Q: How does a small protein hold on to a helical surface where acidic and basic side chains surround only a few hydrophobic ones? That is the problem at this site on cytochrome C from Pseudomonadota.

The target sequence is: MANKTLLITALLCSCTFARAETDARQLVELPEMMQTHMMSNMRDHLQAINEIITYLADGNLDKAAVIAEQRLGMSSLDEHGASHMAGFMPEGMRNAGTEMHKAASRFALKAEEGELLPAYAMLKEITAACVACHAHYRIR

The starting minibinder, 68 residues long, is: MSELKLLRRALIKAKLETGDPEISKAIALVMKNPDGEEAIEVFKKLSPEDQKAVAEQLRELRKEEEAR

Predicted starting complex, target first:
Amino acid sequence: MANKTLLITALLCSCTFARAETDARQLVELPEMMQTHMMSNMRDHLQAINEIITYLADGNLDKAAVIAEQRLGMSSLDEHGASHMAGFMPEGMRNAGTEMHKAASRFALKAEEGELLPAYAMLKEITAACVACHAHYRIR
Amino acid sequence: MSELKLLRRALIKAKLETGDPEISKAIALVMKNPDGEEAIEVFKKLSPEDQKAVAEQLRELRKEEEAR
């Protein structure tokens, strides 16, 4: 009885310590409407990445390229309101966002060439930009 | 490579180099409208500076195809 209770309590305490003491990410204060829009963009980006990976896994590099350019590429930049939000973002966050869109366009161009491994190599540039932003910034 | 695909690729490359938002709109329109006539009209509405950037990328892409 007492030993099992102590074990459960210790596990819960360990989880709270790790979260509270290690979050070095910079809080980016956005107006509430922009925060909601940013959260929606992040969900949309995850869905786009999943669709890209799905088409690559199916061997349909042309459709992977179309999705990447339309959803993540430089042509999608104004759709997500990126220019309007840029004034509220730290420079490092803006740079990571721009690099993600550029990397997605480079992936689309490479995937249209029809070779899986070179397209896969460009895909890592997309996700590296995602990691660069999410490792350093938070909006809540 | 079809002329529509070449134009679409040239628009993307020009956007990567210039950053001009009008090229972004052109890419989006071309990707929604697979008709080559509409793509030519989209190109013609670009500024002279953007047309020059896109035309340069088209020349480079055609040279790459000729080298194959």

A: Every structure and outcome here is a computed prediction, and none is an experimental finding. On the binder's first helix, Arg8 and Arg9 form salt bridges with target Glu112. Arg9 also pairs with Glu113 and hydrogen-bonds to the backbone of Leu109, a target residue that binder Ile12 and Lys13 lie against. The second helix adds contacts through Ser24, Ile27 and Met31. Each step alters the template, meaning the best design so far.

Q: What comes of swapping binder Ile12 to Leu and Met31 to Phe?

A: The pair is inferior by the score. Ile12 rests against target Glu69 and Leu109, and Met31 against Val66, Glu69 and Gln70. Both swaps keep a hydrophobic side chain while changing its shape, but the variant has no reliable predicted placement to show which matters.

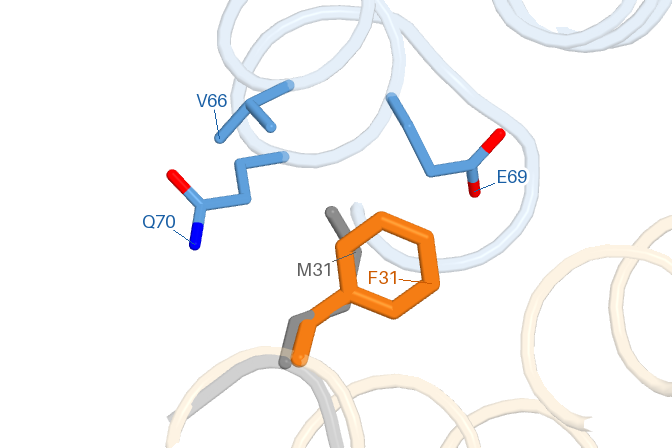
Met31 to Phe is overlaid on the template's pose, with the old side chain gray, the new one orange, and target Val66, Glu69 and Gln70 blue. Throughout, dashed lines are the polar contacts of just the one model drawn; the description keeps to bonds found in a majority of the models.

Q: How about Lys15 to Arg with Ser24 to Phe?

A: By the score, that is far inferior. Lys15 leans on target Met74, and Ser24 hydrogen-bonds to the same residue's backbone. The variant's contacts are uncertain, though a phenyl ring may need more room than position 24 offers.

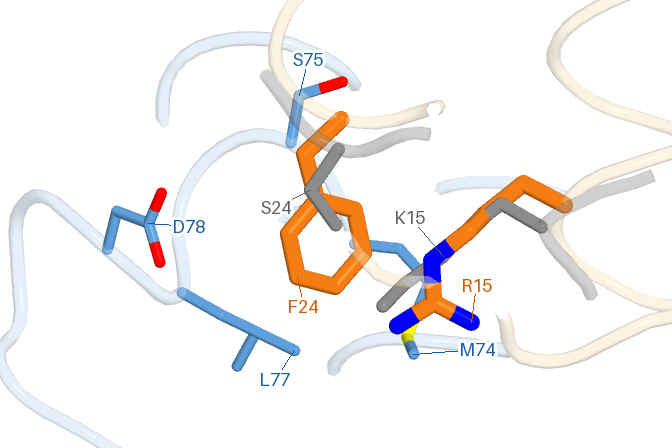
Lys15 to Arg and Ser24 to Phe appear with target Met74, Ser75 and Asp78.

Q: And Ile12 to Thr with Ser24 to Glu?

A: This step is inferior by the score, with no dependable binding arrangement. Threonine offers less hydrocarbon to target Leu109, while glutamate replaces serine's hydroxyl with a negative charge near target Asp78. Either could be responsible.

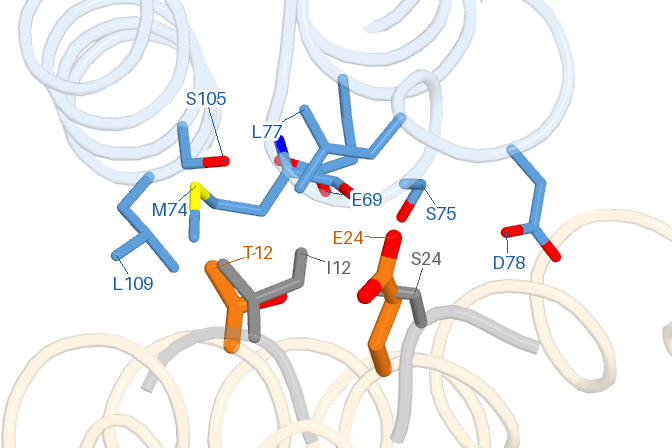
Ile12 to Thr and Ser24 to Glu appear with target Glu69, Met74, Asp78 and Leu109.

Q: What of Ile12 to Arg and Leu16 to Ile, a helical turn apart?

A: They too are inferior by the score. Leu16 lies against target Lys102 and Ser105. Moving its branch point might spoil that fit, or arginine might sit poorly beside target Leu109, but the new interface is too uncertain to tell.

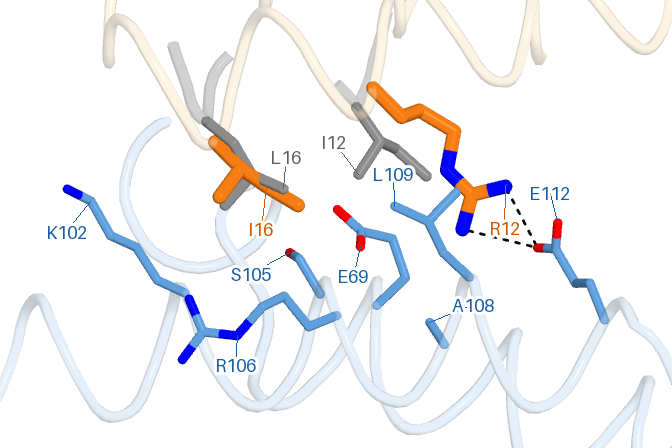
Ile12 to Arg and Leu16 to Ile are shown with target Glu69, Lys102, Ser105 and Leu109.

Q: Suppose the swaps are Ile12 to Gln and Lys13 to Arg?

A: The result is far inferior by the score and cannot be placed confidently on the target. Both original residues touch target Leu109, so a polar amide and a broad charged group may cover it less well.

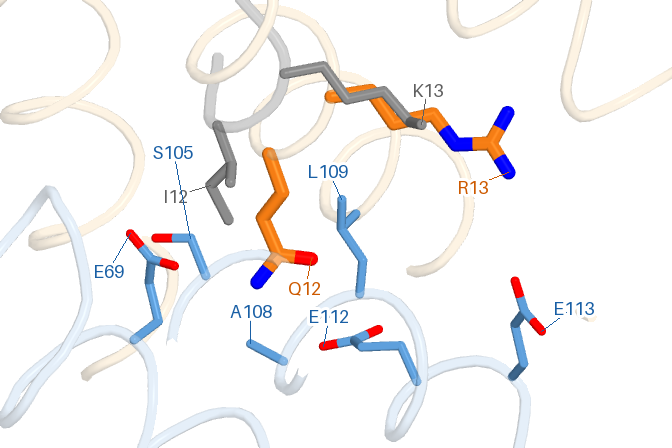
Ile12 to Gln and Lys13 to Arg appear with target Glu69, Leu109 and Glu113.

Q: What does Met31 to Phe do alone?

A: It is about level by the score, so methionine stays. The ring meets the same target residues, Val66, Glu69 and Gln70, and binder Ile12 gains contact with target Ser105. This suggests that the first step's loss comes from Leu12 or from the combination.

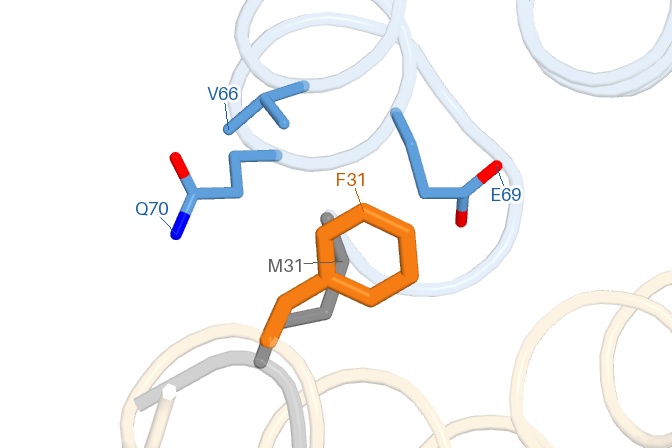
Met31 to Phe is shown beside target Val66, Glu69 and Gln70.

Q: How do Arg9 to Tyr and Ile12 to Leu fare?

A: They are far inferior by the score, and no trustworthy pose emerges. Neutral tyrosine cannot reproduce the salt bridges to target Glu112 and Glu113, a plausible cost, although Leu12 may contribute.

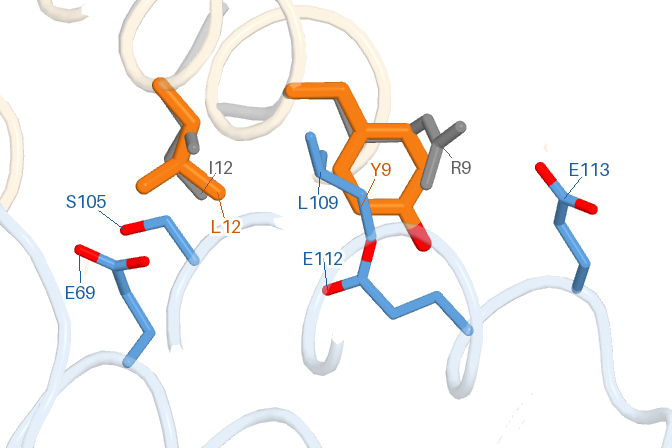
Arg9 to Tyr and Ile12 to Leu are overlaid on the template's pose near target Leu109, Glu112 and Glu113.

Q: And Lys15 to Phe by itself?

A: That single swap is far inferior by the score. A ring might seem a natural partner for target Met74, which the lysine touches, yet the binder's placement becomes uncertain. Perhaps this spot cannot accommodate a rigid, bulky hydrophobe.

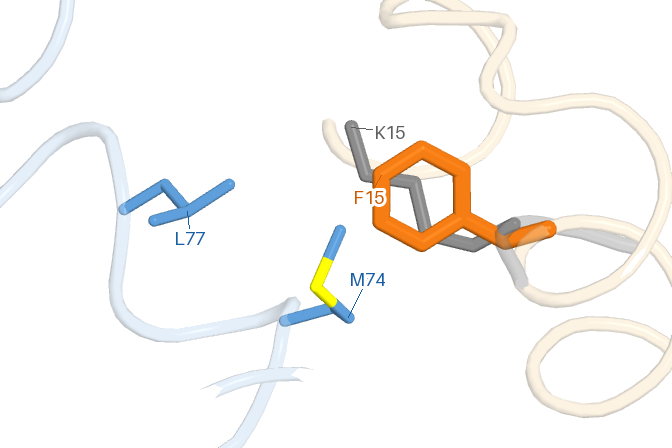
Lys15 to Phe appears with target Met74 and Leu77.

Q: On the second helix, what about Pro21 to Ile and Ala28 to Gly?

A: The variant is inferior by the score. Before and after, position 21 only grazes target Asp78 and position 28 target Ser75, so the contacts do not explain the loss.

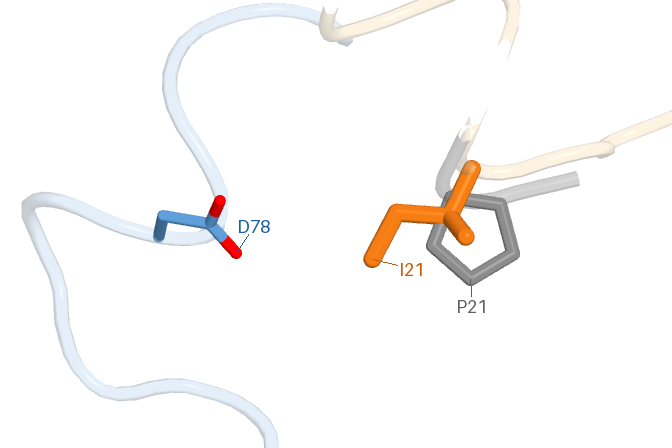
Pro21 to Ile is shown near target Asp78.

Q: What happens with Ser24 to Gly?

A: It is far superior by the score and becomes the template. The hydrogen bond to the backbone of target Met74 disappears, and glycine merely brushes Ser75. Removing the side chain may let the helix settle more comfortably. That would fit the losses with the larger Phe and Glu here, though both come with another swap.

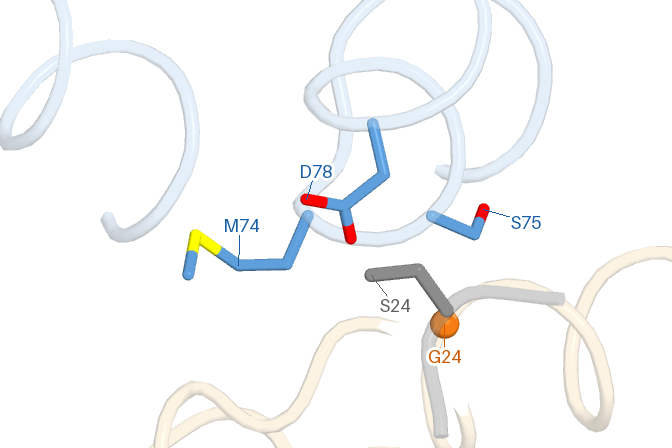
Ser24 to Gly appears with target Met74, Ser75 and Asp78.

Q: With Gly24 carried forward, what about Lys5 to Leu and Lys13 to Pro?

A: By the score the pair is far inferior, and its pose is unresolved. In the template, Lys5 forms a salt bridge with target Asp62 and a hydrogen bond to the Glu112 backbone, neither of which a leucine side chain can make. Proline may also distort the helix where Lys13 meets target Leu109.

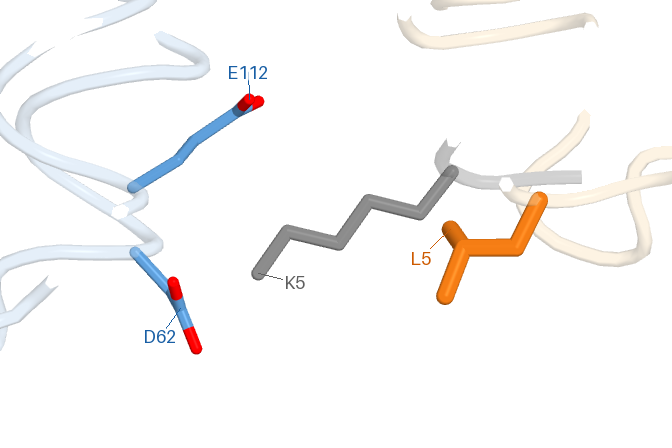
Lys5 to Leu is overlaid on the template's pose near target Asp62 and Glu112.

Q: And Asp20 to Ser, in the loop between the first two helices?

A: The score is essentially unchanged, and the template keeps Asp20. Neither residue makes a lasting contact with the target.

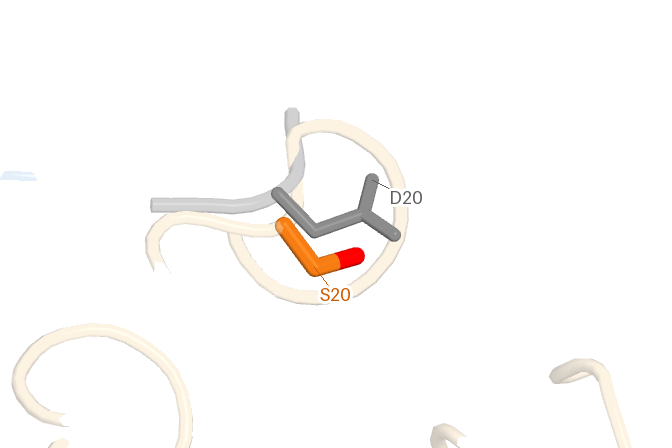
Asp20 to Ser is shown with no target residue close enough to draw.

Q: What follows from Lys15 to Asn with Ile27 to Thr?

A: This pair is superior by the score, and both swaps join Gly24 in the template. Lys15 gives up packing on target Met74 and a salt bridge with Asp78, and Ile27 gives up packing on Glu69 and Ser75. Their smaller replacements only skim the surface, and binder Arg9 loses its bridge to target Glu113.

In exchange, binder Ala28 settles against target Ser75, Met31 gains a backbone hydrogen bond to target Gln70, and Pro34 reaches target Val66. Less bulk may let the second helix seat more closely, but neither swap can be credited alone.

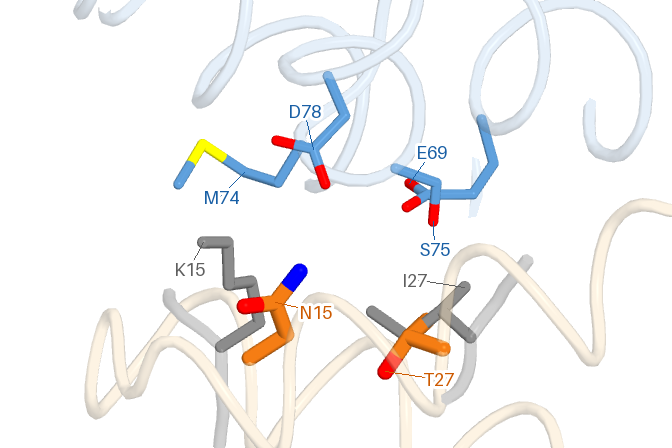
Lys15 to Asn and Ile27 to Thr appear with target Glu69, Met74, Ser75 and Asp78.

Q: What if the next swap is Thr27 to Tyr?

A: Tyrosine is inferior by the score. It packs against target Glu69 and Gln70, and the first helix gains some contacts, including Arg9's bridge to target Glu113. However, binder Ala28 leaves target Ser75 and Met31 leaves target Glu69, suggesting that the ring makes its contacts at its neighbors' expense.

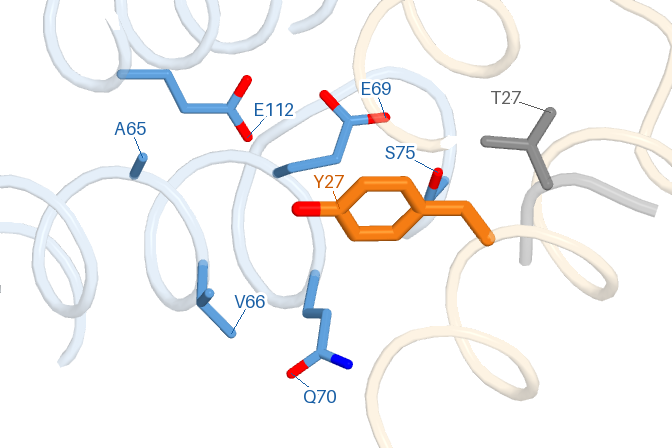
Thr27 to Tyr is shown with target Val66, Glu69, Gln70 and Ser75.

Q: How about Asp20 to Ser together with Met31 to Leu?

A: That combination is inferior by the score. Position 20 still has no steady partner. Leu31 keeps target Val66, Glu69 and Gln70 but loses Ser75 and the hydrogen bond to Gln70, while binder Ala28 and Pro34 lose their packing.

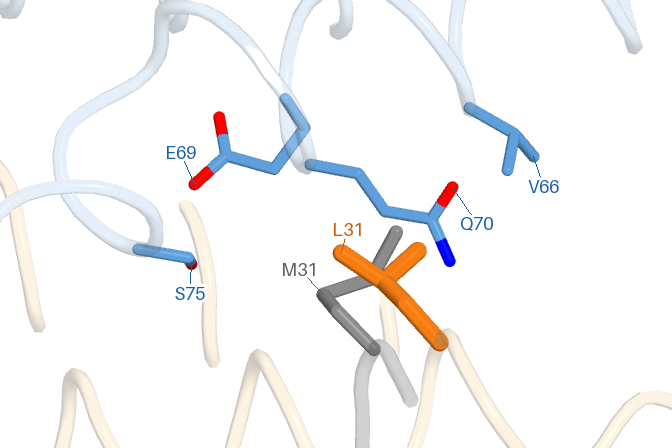
Met31 to Leu appears with target Val66, Glu69, Gln70 and Ser75.

Q: And Met31 to Leu alone?

A: It is also inferior by the score, so the loss does not require the loop swap. The same contacts disappear, even as binder Arg9 regains target Glu113 and Asn15 hydrogen-bonds to the backbone of target Met74. Branched leucine may follow this surface less closely than flexible methionine.

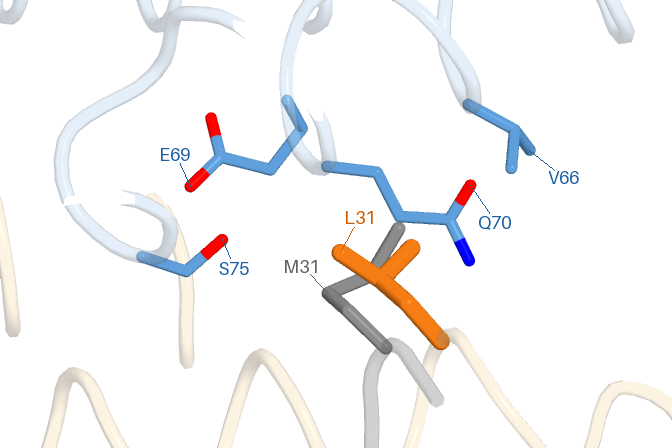
Met31 to Leu is drawn beside target Val66, Glu69, Gln70 and Ser75.

Q: What about Leu29 to Ala with Met31 to Leu?

A: Again the variant is inferior by the score. Position 29 has no consistent target contact as either residue, and the losses at binder positions 28, 31 and 34 recur, pointing to Leu31.

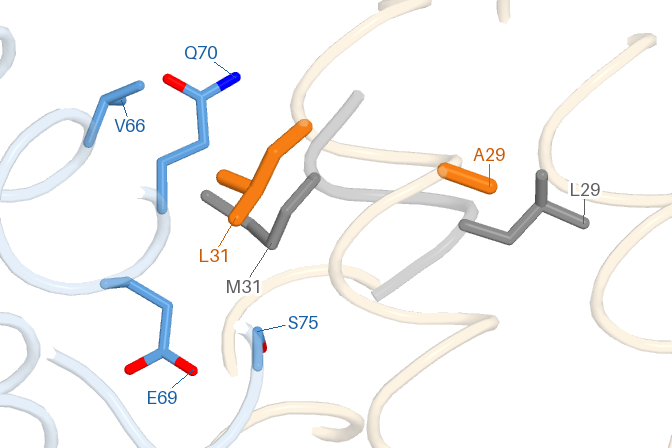
Leu29 to Ala and Met31 to Leu appear with target Val66, Glu69, Gln70 and Ser75.

Q: Which design is best overall?

A: The template carrying Lys15 to Asn, Ser24 to Gly and Ile27 to Thr. It is far superior to the start by the score, and its interface is confidently predicted.

Its sequence is: MSELKLLRRALIKANLETGDPEIGKATALVMKNPDGEEAIEVFKKLSPEDQKAVAEQLRELRKEEEAR

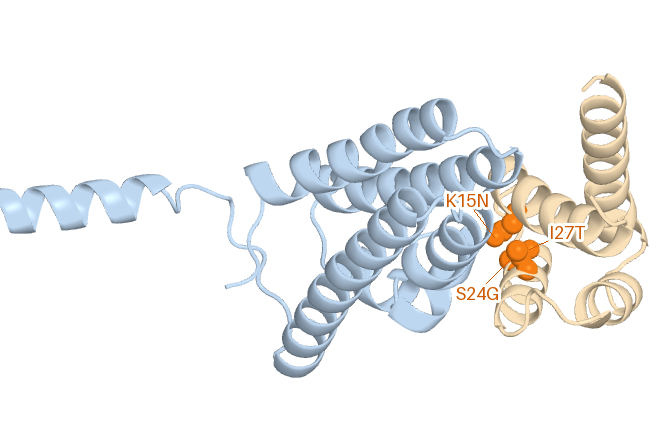
The whole final complex shows the target in pale blue, the binder in pale orange, and side chains that differ from the start as orange spheres.

Q: What does this target want from a binder?

A: The predictions favor a first helix with positive side chains at 5, 8 and 9, facing target Asp62 and Glu112. Beside them, Ile12 and Lys13 cover target Leu109, and Leu16 meets target Lys102 and Ser105. Every variant altering these positions loses, but always with two swaps, and Arg8 is untested, so individual needs remain inferences. Near the binder's end, Arg68 pairs with target Glu113 while Glu64 brings a like charge close to it, both also untested.

Around target Glu69, Met74 and Ser75, the predictions favor small residues: glycine at 24 and, as a pair, asparagine at 15 and threonine at 27. In that setting binder Ala28, Met31 and Pro34 lie against the target, with methionine spanning Val66, Glu69, Gln70 and Ser75. They disfavor Phe15, Tyr27 and Leu31, and probably any bulk at 24. Here, giving up a hydrogen bond or salt bridge can be worthwhile, apparently when it lets the second helix fit more closely.